The target was ribosome-binding factor A.

Target sequence: MANYRDRRVGQEIMREVNDILNKRIRDPRVQGITITDVRVTGDLQQATIYYSLLSDLASEQQKAQQGLDKAKGLIRKELGQRLTLYKTPELIFERDESVQYGNHIDELIRKLNQGE

Starting minibinder sequence: SSEEYKEALRLAKQAYKARELAEELGDIELERIFYYIIRNAEYVADIKDEGEKEKAREKRYNFLKEKNPTAAKLFDALVIVLQ

Predicted complex (target, then binder):
């Protein structure tokens, strides 16, 4: 039950944050990023927002993180106006590095092909 | 072509089923990997300008292929199905 609510809240946050980033944030450092997942703590106090950055360059990674961190207050304020939650979570932006763990993908695909 | 679309559909279904299985297994990191693939494909598929869509697709495909060829294949298939 809590897991279902947390997922619903996470999906709503992802939709709204994507819209805010596209329409309200003009910082060039955050252009071209994609929100890939949102995970909310069970008490709804924190939301970790995972984002895709298509660069391995440390300078570009740092610029994107700095741009998101600078915009965090505005994003949270706009999010609070759009959400139906009693309290707006604190926002934590993390670069999503998950795709580089390819051996996990192939193993799960293999399980599926075995008929489950 | 029809055969190309059928293969894209098979791969797209595989990506969605894999995400669901990762969730069932409680493997949070693996579930996030499939969200990464799916969300990037959704982003590309929603681009209206065909020139910009292809640029966004190619950039993501090349990045993914370097990291995980299976992820790149699933991504491309998802873009075909979703657009």
């Amino acid at each position: 039950m809590a897991n279902y609510r947390d997922r619903r809240v996470g999906q709503e946050i992802m939709r709204e944050v994507n819209d805010i980033l596209n329409k309200r944030i003009r910082d060039p450092r955050v252009q071209g990023i994609t929100i890939t997942d949102v995970r909310v703590t069970g008490d709804l106090q924190q939301a970790t927002i995972y984002y895709s950055l298509l660069s391995d360059l440390a300078s570009e990674q740092q610029k994107a993180q700095q741009g998101l961190d600078k915009a965090k207050g505005l994003i949270r304020k706009e999010l609070g106006q759009r959400l139906t939650l009693y309290k707006t979570p604190e926002l934590i932006f993390e670069r999503d590095e998950s795709v580089q763990y390819g051996n996990h993908i192939d193993e799960l695909i293999r399980k599926l092909n075995q008929g489950e | 072509s029809s055969e190309e679309y059928k293969e894209a559909l098979r791969l797209a279904k595989q990506a969605y089923k894999a995400r669901e299985l990762a969730e069932e297994l409680g493997d949070i990191e693996l579930e996030r990997i499939f969200y990464y693939i799916i969300r990037n494909a959704e982003y590309v598929a929603d681009i209206k300008d065909e020139g910009e869509k292809e640029k966004a697709r190619e950039k993501r495909y090349n990045f993914l292929k370097e990291k995980n060829p299976t992820a790149a294949k699933l991504f491309d298939a998802l873009v075909i199905v979703l657009q």

All structures and binding effects described here were predicted by computation, and none was measured at the bench.

## Step 1: p.Leu21Tyr

With p.Leu21Tyr, predicted affinity was about the same as for the starting design, which remained the current lead. Leu21, in the binder's first helix, rested against the target's helical Leu108 and Leu112, and tyrosine kept both partners. This hydrophobic patch apparently had room for an aromatic ring but offered it no advantage.

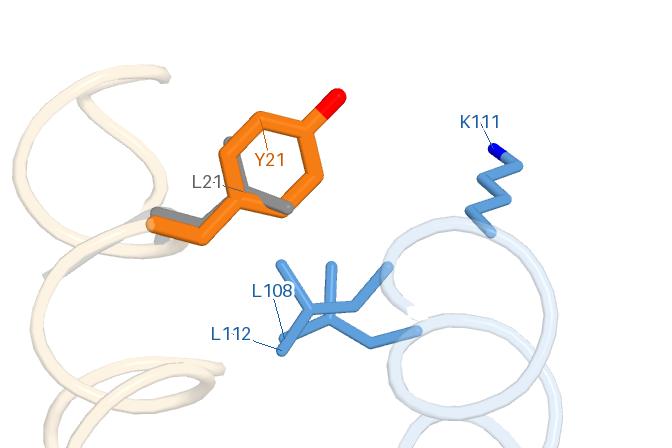
The p.Leu21Tyr site, with the old side chain in gray, the new one in orange, and target Leu108, Lys111 and Leu112 in blue. The close-ups each come from a single predicted structure, whose polar contacts are dashed; the text counts only contacts that most of the models share.

## Step 2: p.Arg32Asp

Predicted affinity was lower after p.Arg32Asp, which was discarded. In binder helix 2, Arg32 had hydrogen-bonded to target Tyr50 and lain against Tyr50, Asp96 and Ser98. The variant could not be placed reliably on the target, so any explanation is tentative, but a short acidic side chain would be a poor partner for target Asp96.

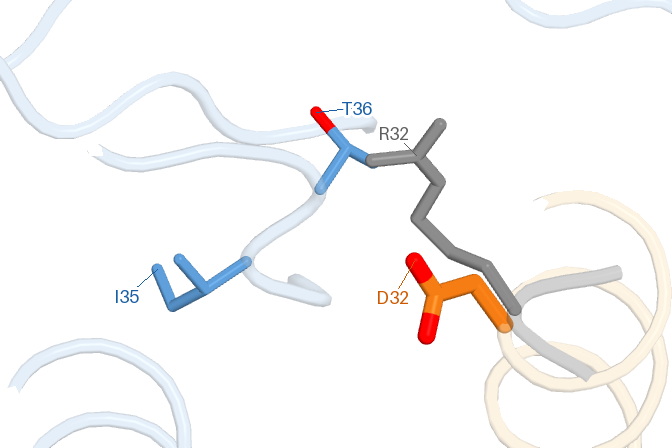
The p.Arg32Asp substitution with target Ile35 and Thr36, the old binder overlaid on the new pose.

## Step 3: p.Asn40Gly/p.Phe63Ser

The pair p.Asn40Gly/p.Phe63Ser gave much lower predicted affinity and was dropped. Binder Asn40, in helix 2, had only grazed target Thr34, Thr36 and Ser52, while Phe63, in helix 3, had covered target Leu54 and Ser55. No trustworthy binding arrangement emerged for the variant. Glycine can destabilize a helix and serine offers little nonpolar surface, so either substitution could have contributed.

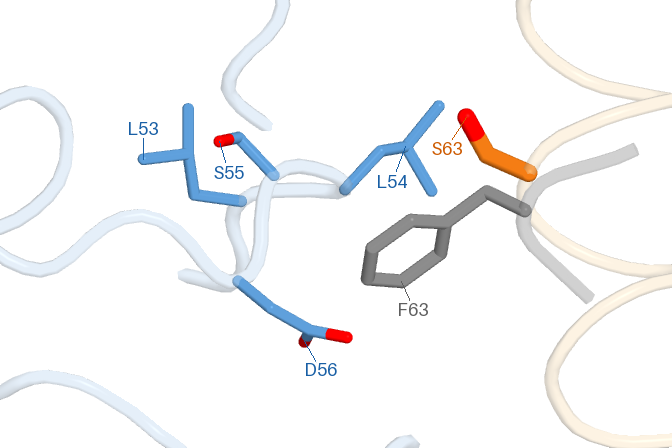
The p.Phe63Ser site with target Leu53, Leu54, Ser55 and Asp56.

## Step 4: p.Tyr35Thr

Predicted affinity hardly moved with p.Tyr35Thr, so the current lead kept its tyrosine. This helix 2 residue had made only glancing contact with target Gln11, Thr36, Asp37 and Arg39, and threonine just brushed Thr36. Nearby, binder Arg32 gained a salt bridge to target Asp96. In this background, the ring seemed to have little to lose.

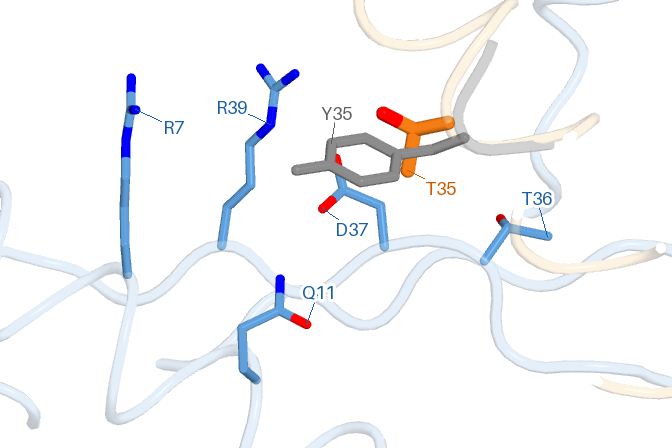
A view of p.Tyr35Thr among target Arg7, Gln11, Thr36, Asp37 and Arg39.

## Step 5: p.Glu23Asp

The substitution p.Glu23Asp left predicted affinity essentially unchanged and was not kept. Glu23 in binder helix 1 had formed a salt bridge with target Arg7, whereas the shorter aspartate found no lasting partner. Another bridge appeared between binder Lys17 and target Glu116. Either it compensated, or the original ion pair was worth little.

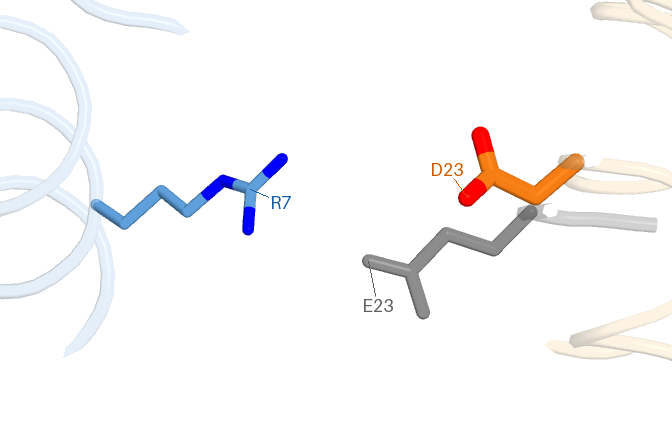
The p.Glu23Asp site beside target Arg7.

## Step 6: p.Leu30Ser

Predicted affinity was higher with p.Leu30Ser, and this variant became the current lead. Leu30 in binder helix 2 had pressed against target His104, Ile105 and Leu108, which serine scarcely reached. Binder Ile33 gained contact with target Gly102 and binder Asn68 with target Val99, while binder Phe34 lost target Leu108. Giving up hydrophobic contact usually has a cost, but here the smaller side chain may have let its neighbors settle better against the target helix.

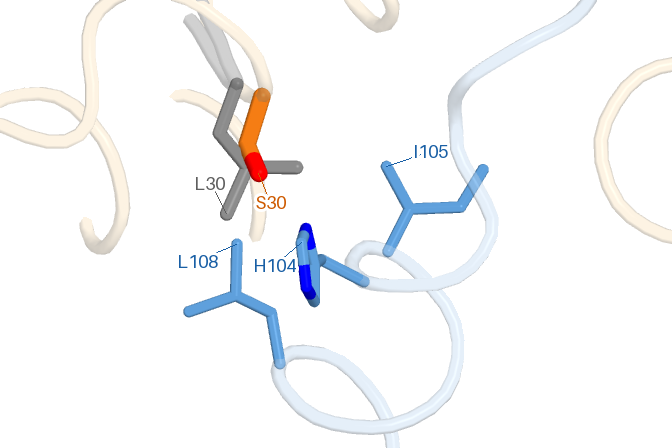
A close-up of p.Leu30Ser with target His104, Ile105 and Leu108.

## Step 7: p.Arg39Leu

Adding p.Arg39Leu made predicted affinity much higher, and it was carried forward with Ser30. The arginine in binder helix 2 had contacted target Met14 and Thr36, while leucine lay against Thr34 on a target strand. Along the same binder helix, Arg32, Tyr35 and Tyr36 picked up target Thr36, Met14 and Thr34, respectively.

A plausible reading is that methionine and threonine offered no counter-charge to repay the cost of stripping water from arginine. A compact nonpolar residue would avoid that cost and leave room for the adjacent aromatic rings.

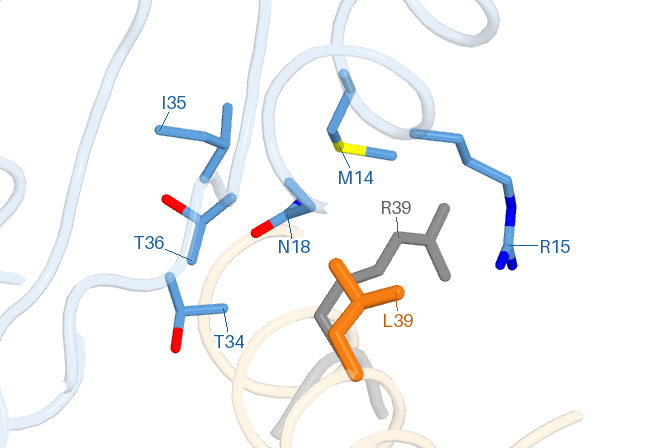
The p.Arg39Leu site with target Met14, Arg15, Asn18, Thr34, Ile35 and Thr36.

## Step 8: p.Arg32Ser

Much lower predicted affinity followed p.Arg32Ser, and the arginine stayed. In the current lead, binder Arg32 contacted target Thr36, Asp37, Tyr50 and Asp96 and formed a salt bridge with Asp37, despite the nearby positive charge of target Arg39. Serine instead hydrogen-bonded to target Gln11, the binder shifted, and its Glu23 lost the bridge to target Arg7. Together with the aspartate result, this suggested a need for length, positive charge or both.

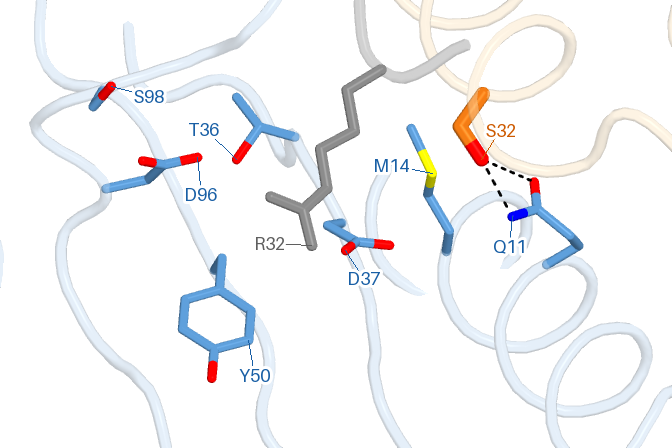
The p.Arg32Ser substitution amid target Gln11, Met14, Thr36, Asp37, Tyr50, Asp96 and Ser98.

## Step 9: p.Ile33Thr/p.Lys59Met

For p.Ile33Thr/p.Lys59Met, predicted affinity roughly matched that of the current lead, and neither substitution was adopted. In binder helix 2, threonine preserved Ile33's contacts with target Val99 and Ile105 and hydrogen-bonded to the backbone of Ser98, a residue isoleucine had simply leaned on. In helix 3, methionine met target Leu54 as Lys59 had. The preserved packing may explain the tie, though opposing effects could also have cancelled.

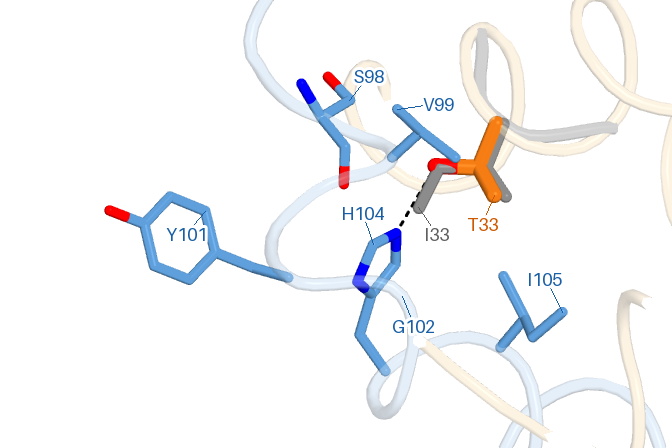
A view of p.Ile33Thr with target Ser98, Val99, Tyr101, Gly102, His104 and Ile105.

## Step 10: p.Ala18Ile

The p.Ala18Ile variant had lower predicted affinity and was set aside. Ala18 in binder helix 1 had been at the edge of contact with target Leu108, Ile109 and Leu112. Isoleucine engaged them fully, but binder Leu21 lost target Leu108 and binder Phe34 lost target Ile109. The branched side chain probably crowded a patch that its neighbors already served.

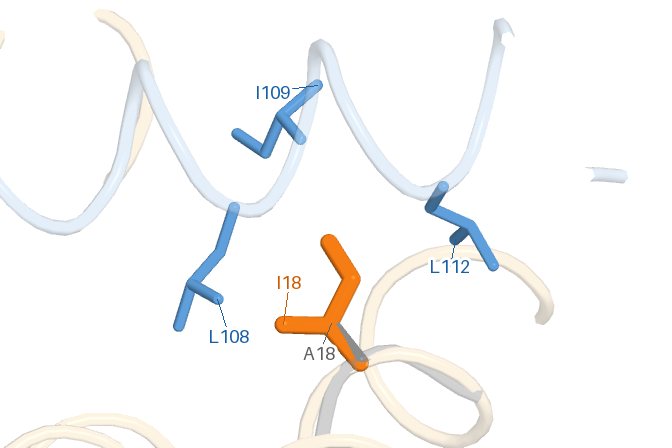
The p.Ala18Ile site with target Leu108, Ile109 and Leu112.

## Step 11: p.Tyr43Gly

Predicted affinity came out far lower for p.Tyr43Gly, which was rejected. Tyr43 in binder helix 2 had rested on target Asn22, whereas glycine held no persistent contact. Farther away, binder Ile33 and Phe63 both lost target Val99, and binder Lys59 lost target Leu54, while new contacts formed around target Tyr101. The missing ring, a more flexible helix or both may have unsettled the wider interface.

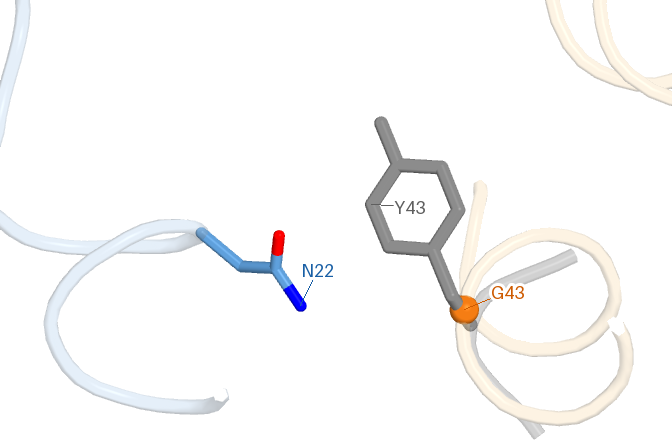
A close-up of p.Tyr43Gly and target Asn22.

## Step 12: p.Phe63Val

With p.Phe63Val, predicted affinity was lower, so phenylalanine was retained. From binder helix 3, its ring had spanned target Leu54, Ser55 and Val99, but valine only skimmed Leu54. Hydrogen bonds from binder Tyr36 to the target's Leu53 backbone and from binder Asn68 to target Asp106 also disappeared. Being hydrophobic was apparently insufficient without the reach to cover this target loop.

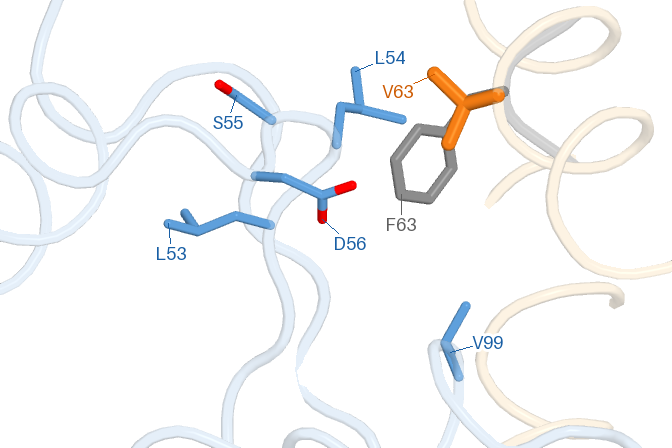
The p.Phe63Val substitution beside target Leu53, Leu54, Ser55, Asp56 and Val99.

## Step 13: p.Glu29Lys/p.Tyr35Ser

The combination p.Glu29Lys/p.Tyr35Ser, both in binder helix 2, had far lower predicted affinity and went no further. Glu29 had hardly reached target Ser98, while lysine lay along Ser98, Tyr101 and His104. Serine at binder position 35 contacted target Thr36 but gave up tyrosine's hydrogen bond to Gln11 and its packing against Met14. That loss was a plausible cause, although the charge reversal could not be excluded.

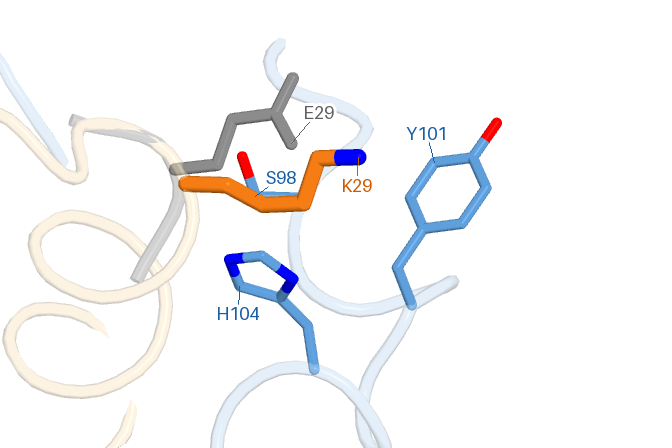
The p.Glu29Lys site with target Ser98, Tyr101 and His104.

## Step 14: p.Glu29Ile/p.Tyr36Phe

The pair p.Glu29Ile/p.Tyr36Phe gave higher predicted affinity, and both substitutions entered the current lead. Where binder Glu29 had made marginal contact, isoleucine settled against target Ser98 and His104. Phenylalanine, also in helix 2, kept Tyr36's contacts with target Thr34, Thr36, Ser52 and Val99, without the hydrogen bond to the Leu53 backbone. Both substitutions made the binding face less polar, but this step alone could not divide the credit.

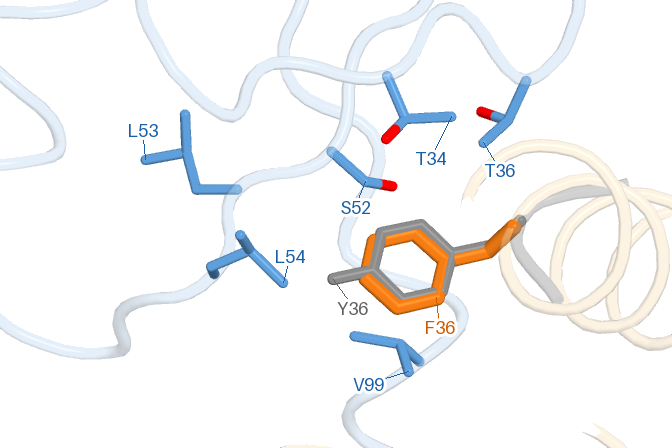
A view of p.Tyr36Phe with target Thr34, Thr36, Ser52, Leu53, Leu54 and Val99.

## Step 15: p.Asn40Ala

Predicted affinity was lower with p.Asn40Ala, leaving the current lead in place. Binder Asn40 by now hydrogen-bonded to target Thr34, which alanine only brushed. The neighbors rearranged too: binder Leu39 traded target Thr34 for Met14, and binder Phe36 traded target Val99 for Leu54. Since alanine suits helices well, the lost polar contact was a likelier cause than a weakened helix.

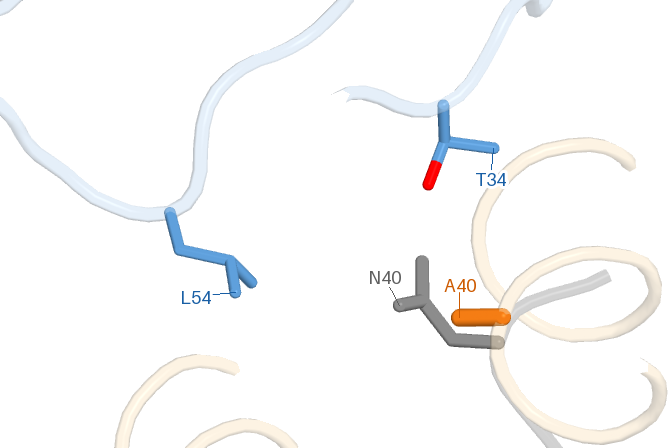
The p.Asn40Ala site with target Thr34 and Leu54.

## Step 16: p.Phe36Ala

Trimming the side chain with p.Phe36Ala resulted in lower predicted affinity, and the variant was dropped. Binder Phe36 had linked the target's strand residues Thr34, Thr36 and Ser52 with helical Val99. Alanine kept only faint contact with the last three, and binder Tyr35 and Tyr43 lost their links to target Gln11 and Asn22, respectively. The ring seemed to fill a space that a methyl group could not.

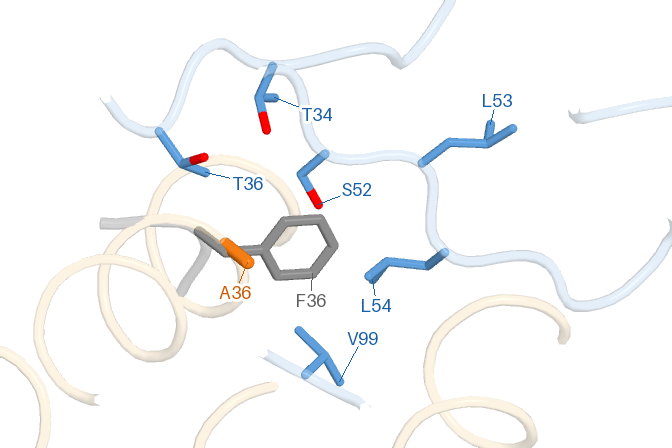
A close-up of p.Phe36Ala among target Thr34, Thr36, Ser52, Leu53, Leu54 and Val99.

## Step 17: p.Phe36Tyr

Restoring tyrosine through p.Phe36Tyr gave lower predicted affinity, so binder Phe36 stayed. Tyrosine contacted the same target residues and regained its hydrogen bond to the backbone of target Leu53. Because binder Ile29 was unchanged, this comparison isolated the hydroxyl as unfavorable in this background. The contacts did not show why, but burying a hydroxyl can cost more than its hydrogen bond returns.

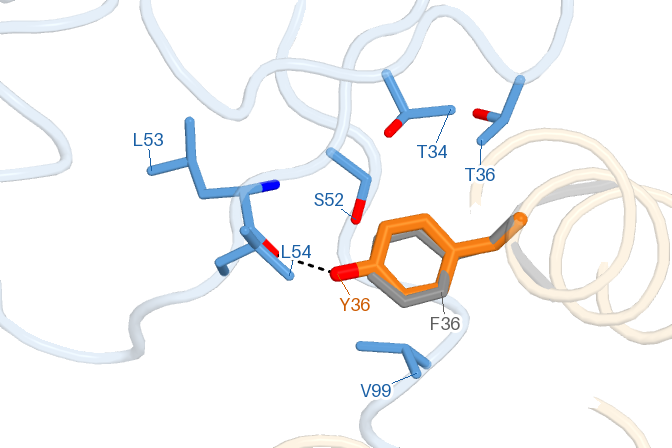
The p.Phe36Tyr substitution with target Thr34, Thr36, Ser52, Leu53, Leu54 and Val99.

## Step 18: p.Tyr35Ala

Predicted affinity was much lower for p.Tyr35Ala, which was not kept. Binder Tyr35 had hydrogen-bonded to target Gln11 and lain against Met14, and the alanine variant's placement was too uncertain to interpret. Threonine had been tolerated here in step 4, but the ring then made only slight contact. Tyr35 reached target Met14 after p.Arg39Leu, so its importance may have depended on that neighbor, although threonine was not retested.

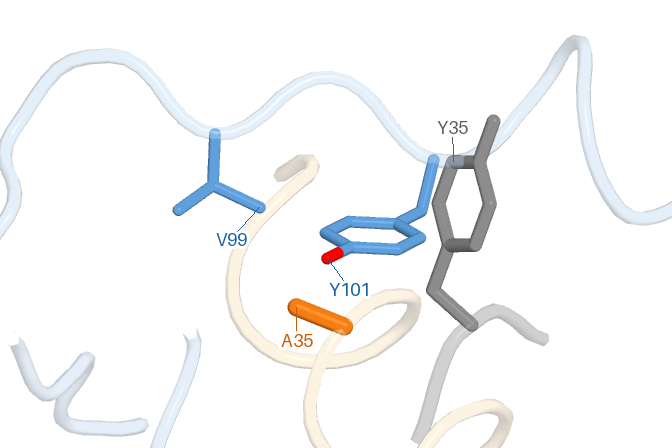
The p.Tyr35Ala site with target Val99 and Tyr101, the old binder superimposed on the new pose.

## The overall result

The best design came from step 14 and carried p.Glu29Ile/p.Leu30Ser/p.Tyr36Phe/p.Arg39Leu, all in helix 2. Its predicted affinity was much higher than the starting design's, and its interface was modelled with confidence.

Final minibinder sequence: SSEEYKEALRLAKQAYKARELAEELGDIISERIFYFIILNAEYVADIKDEGEKEKAREKRYNFLKEKNPTAAKLFDALVIVLQ

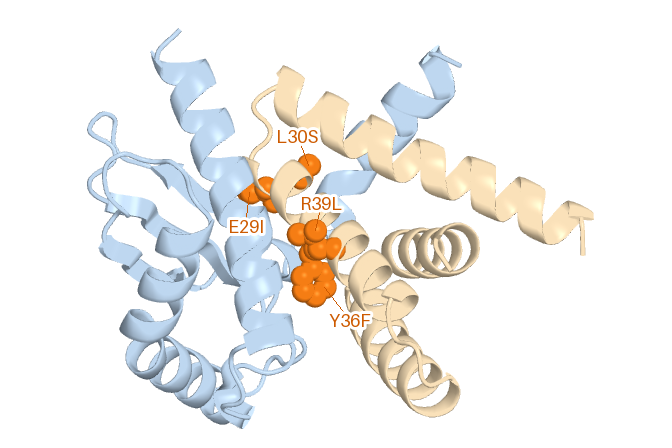
The whole final complex, with the target in pale blue, the binder in pale orange and the side chains that differ from the start as orange spheres.

## What the predictions favored

Binder helix 2 carried most of the modelled interface. The predictions favored a long, positive Arg32 near target Asp37, Tyr50 and Asp96, and nonpolar Phe36 and Leu39 over the threonines of the target strand, with Asn40 supplying a hydrogen bond to target Thr34. They also favored tyrosines at binder positions 35 and 43, the first facing target Gln11 and Met14 and the second facing Asn22. Small, polar serine was preferred to leucine at position 30, while Ile29's own contribution was not established. On helix 3, the large ring of Phe63 was favored against target Leu54, Ser55 and Val99.

Binder positions 21 and 23 tolerated the replacements tried, as did 33 and 59 when changed together. The predictions argued against extra bulk at 18, a short or acidic residue at 32, tyrosine's hydroxyl at 36, arginine at 39, loss of the amide at 40, and removal of the engaged rings at 35, 36, 43 and 63.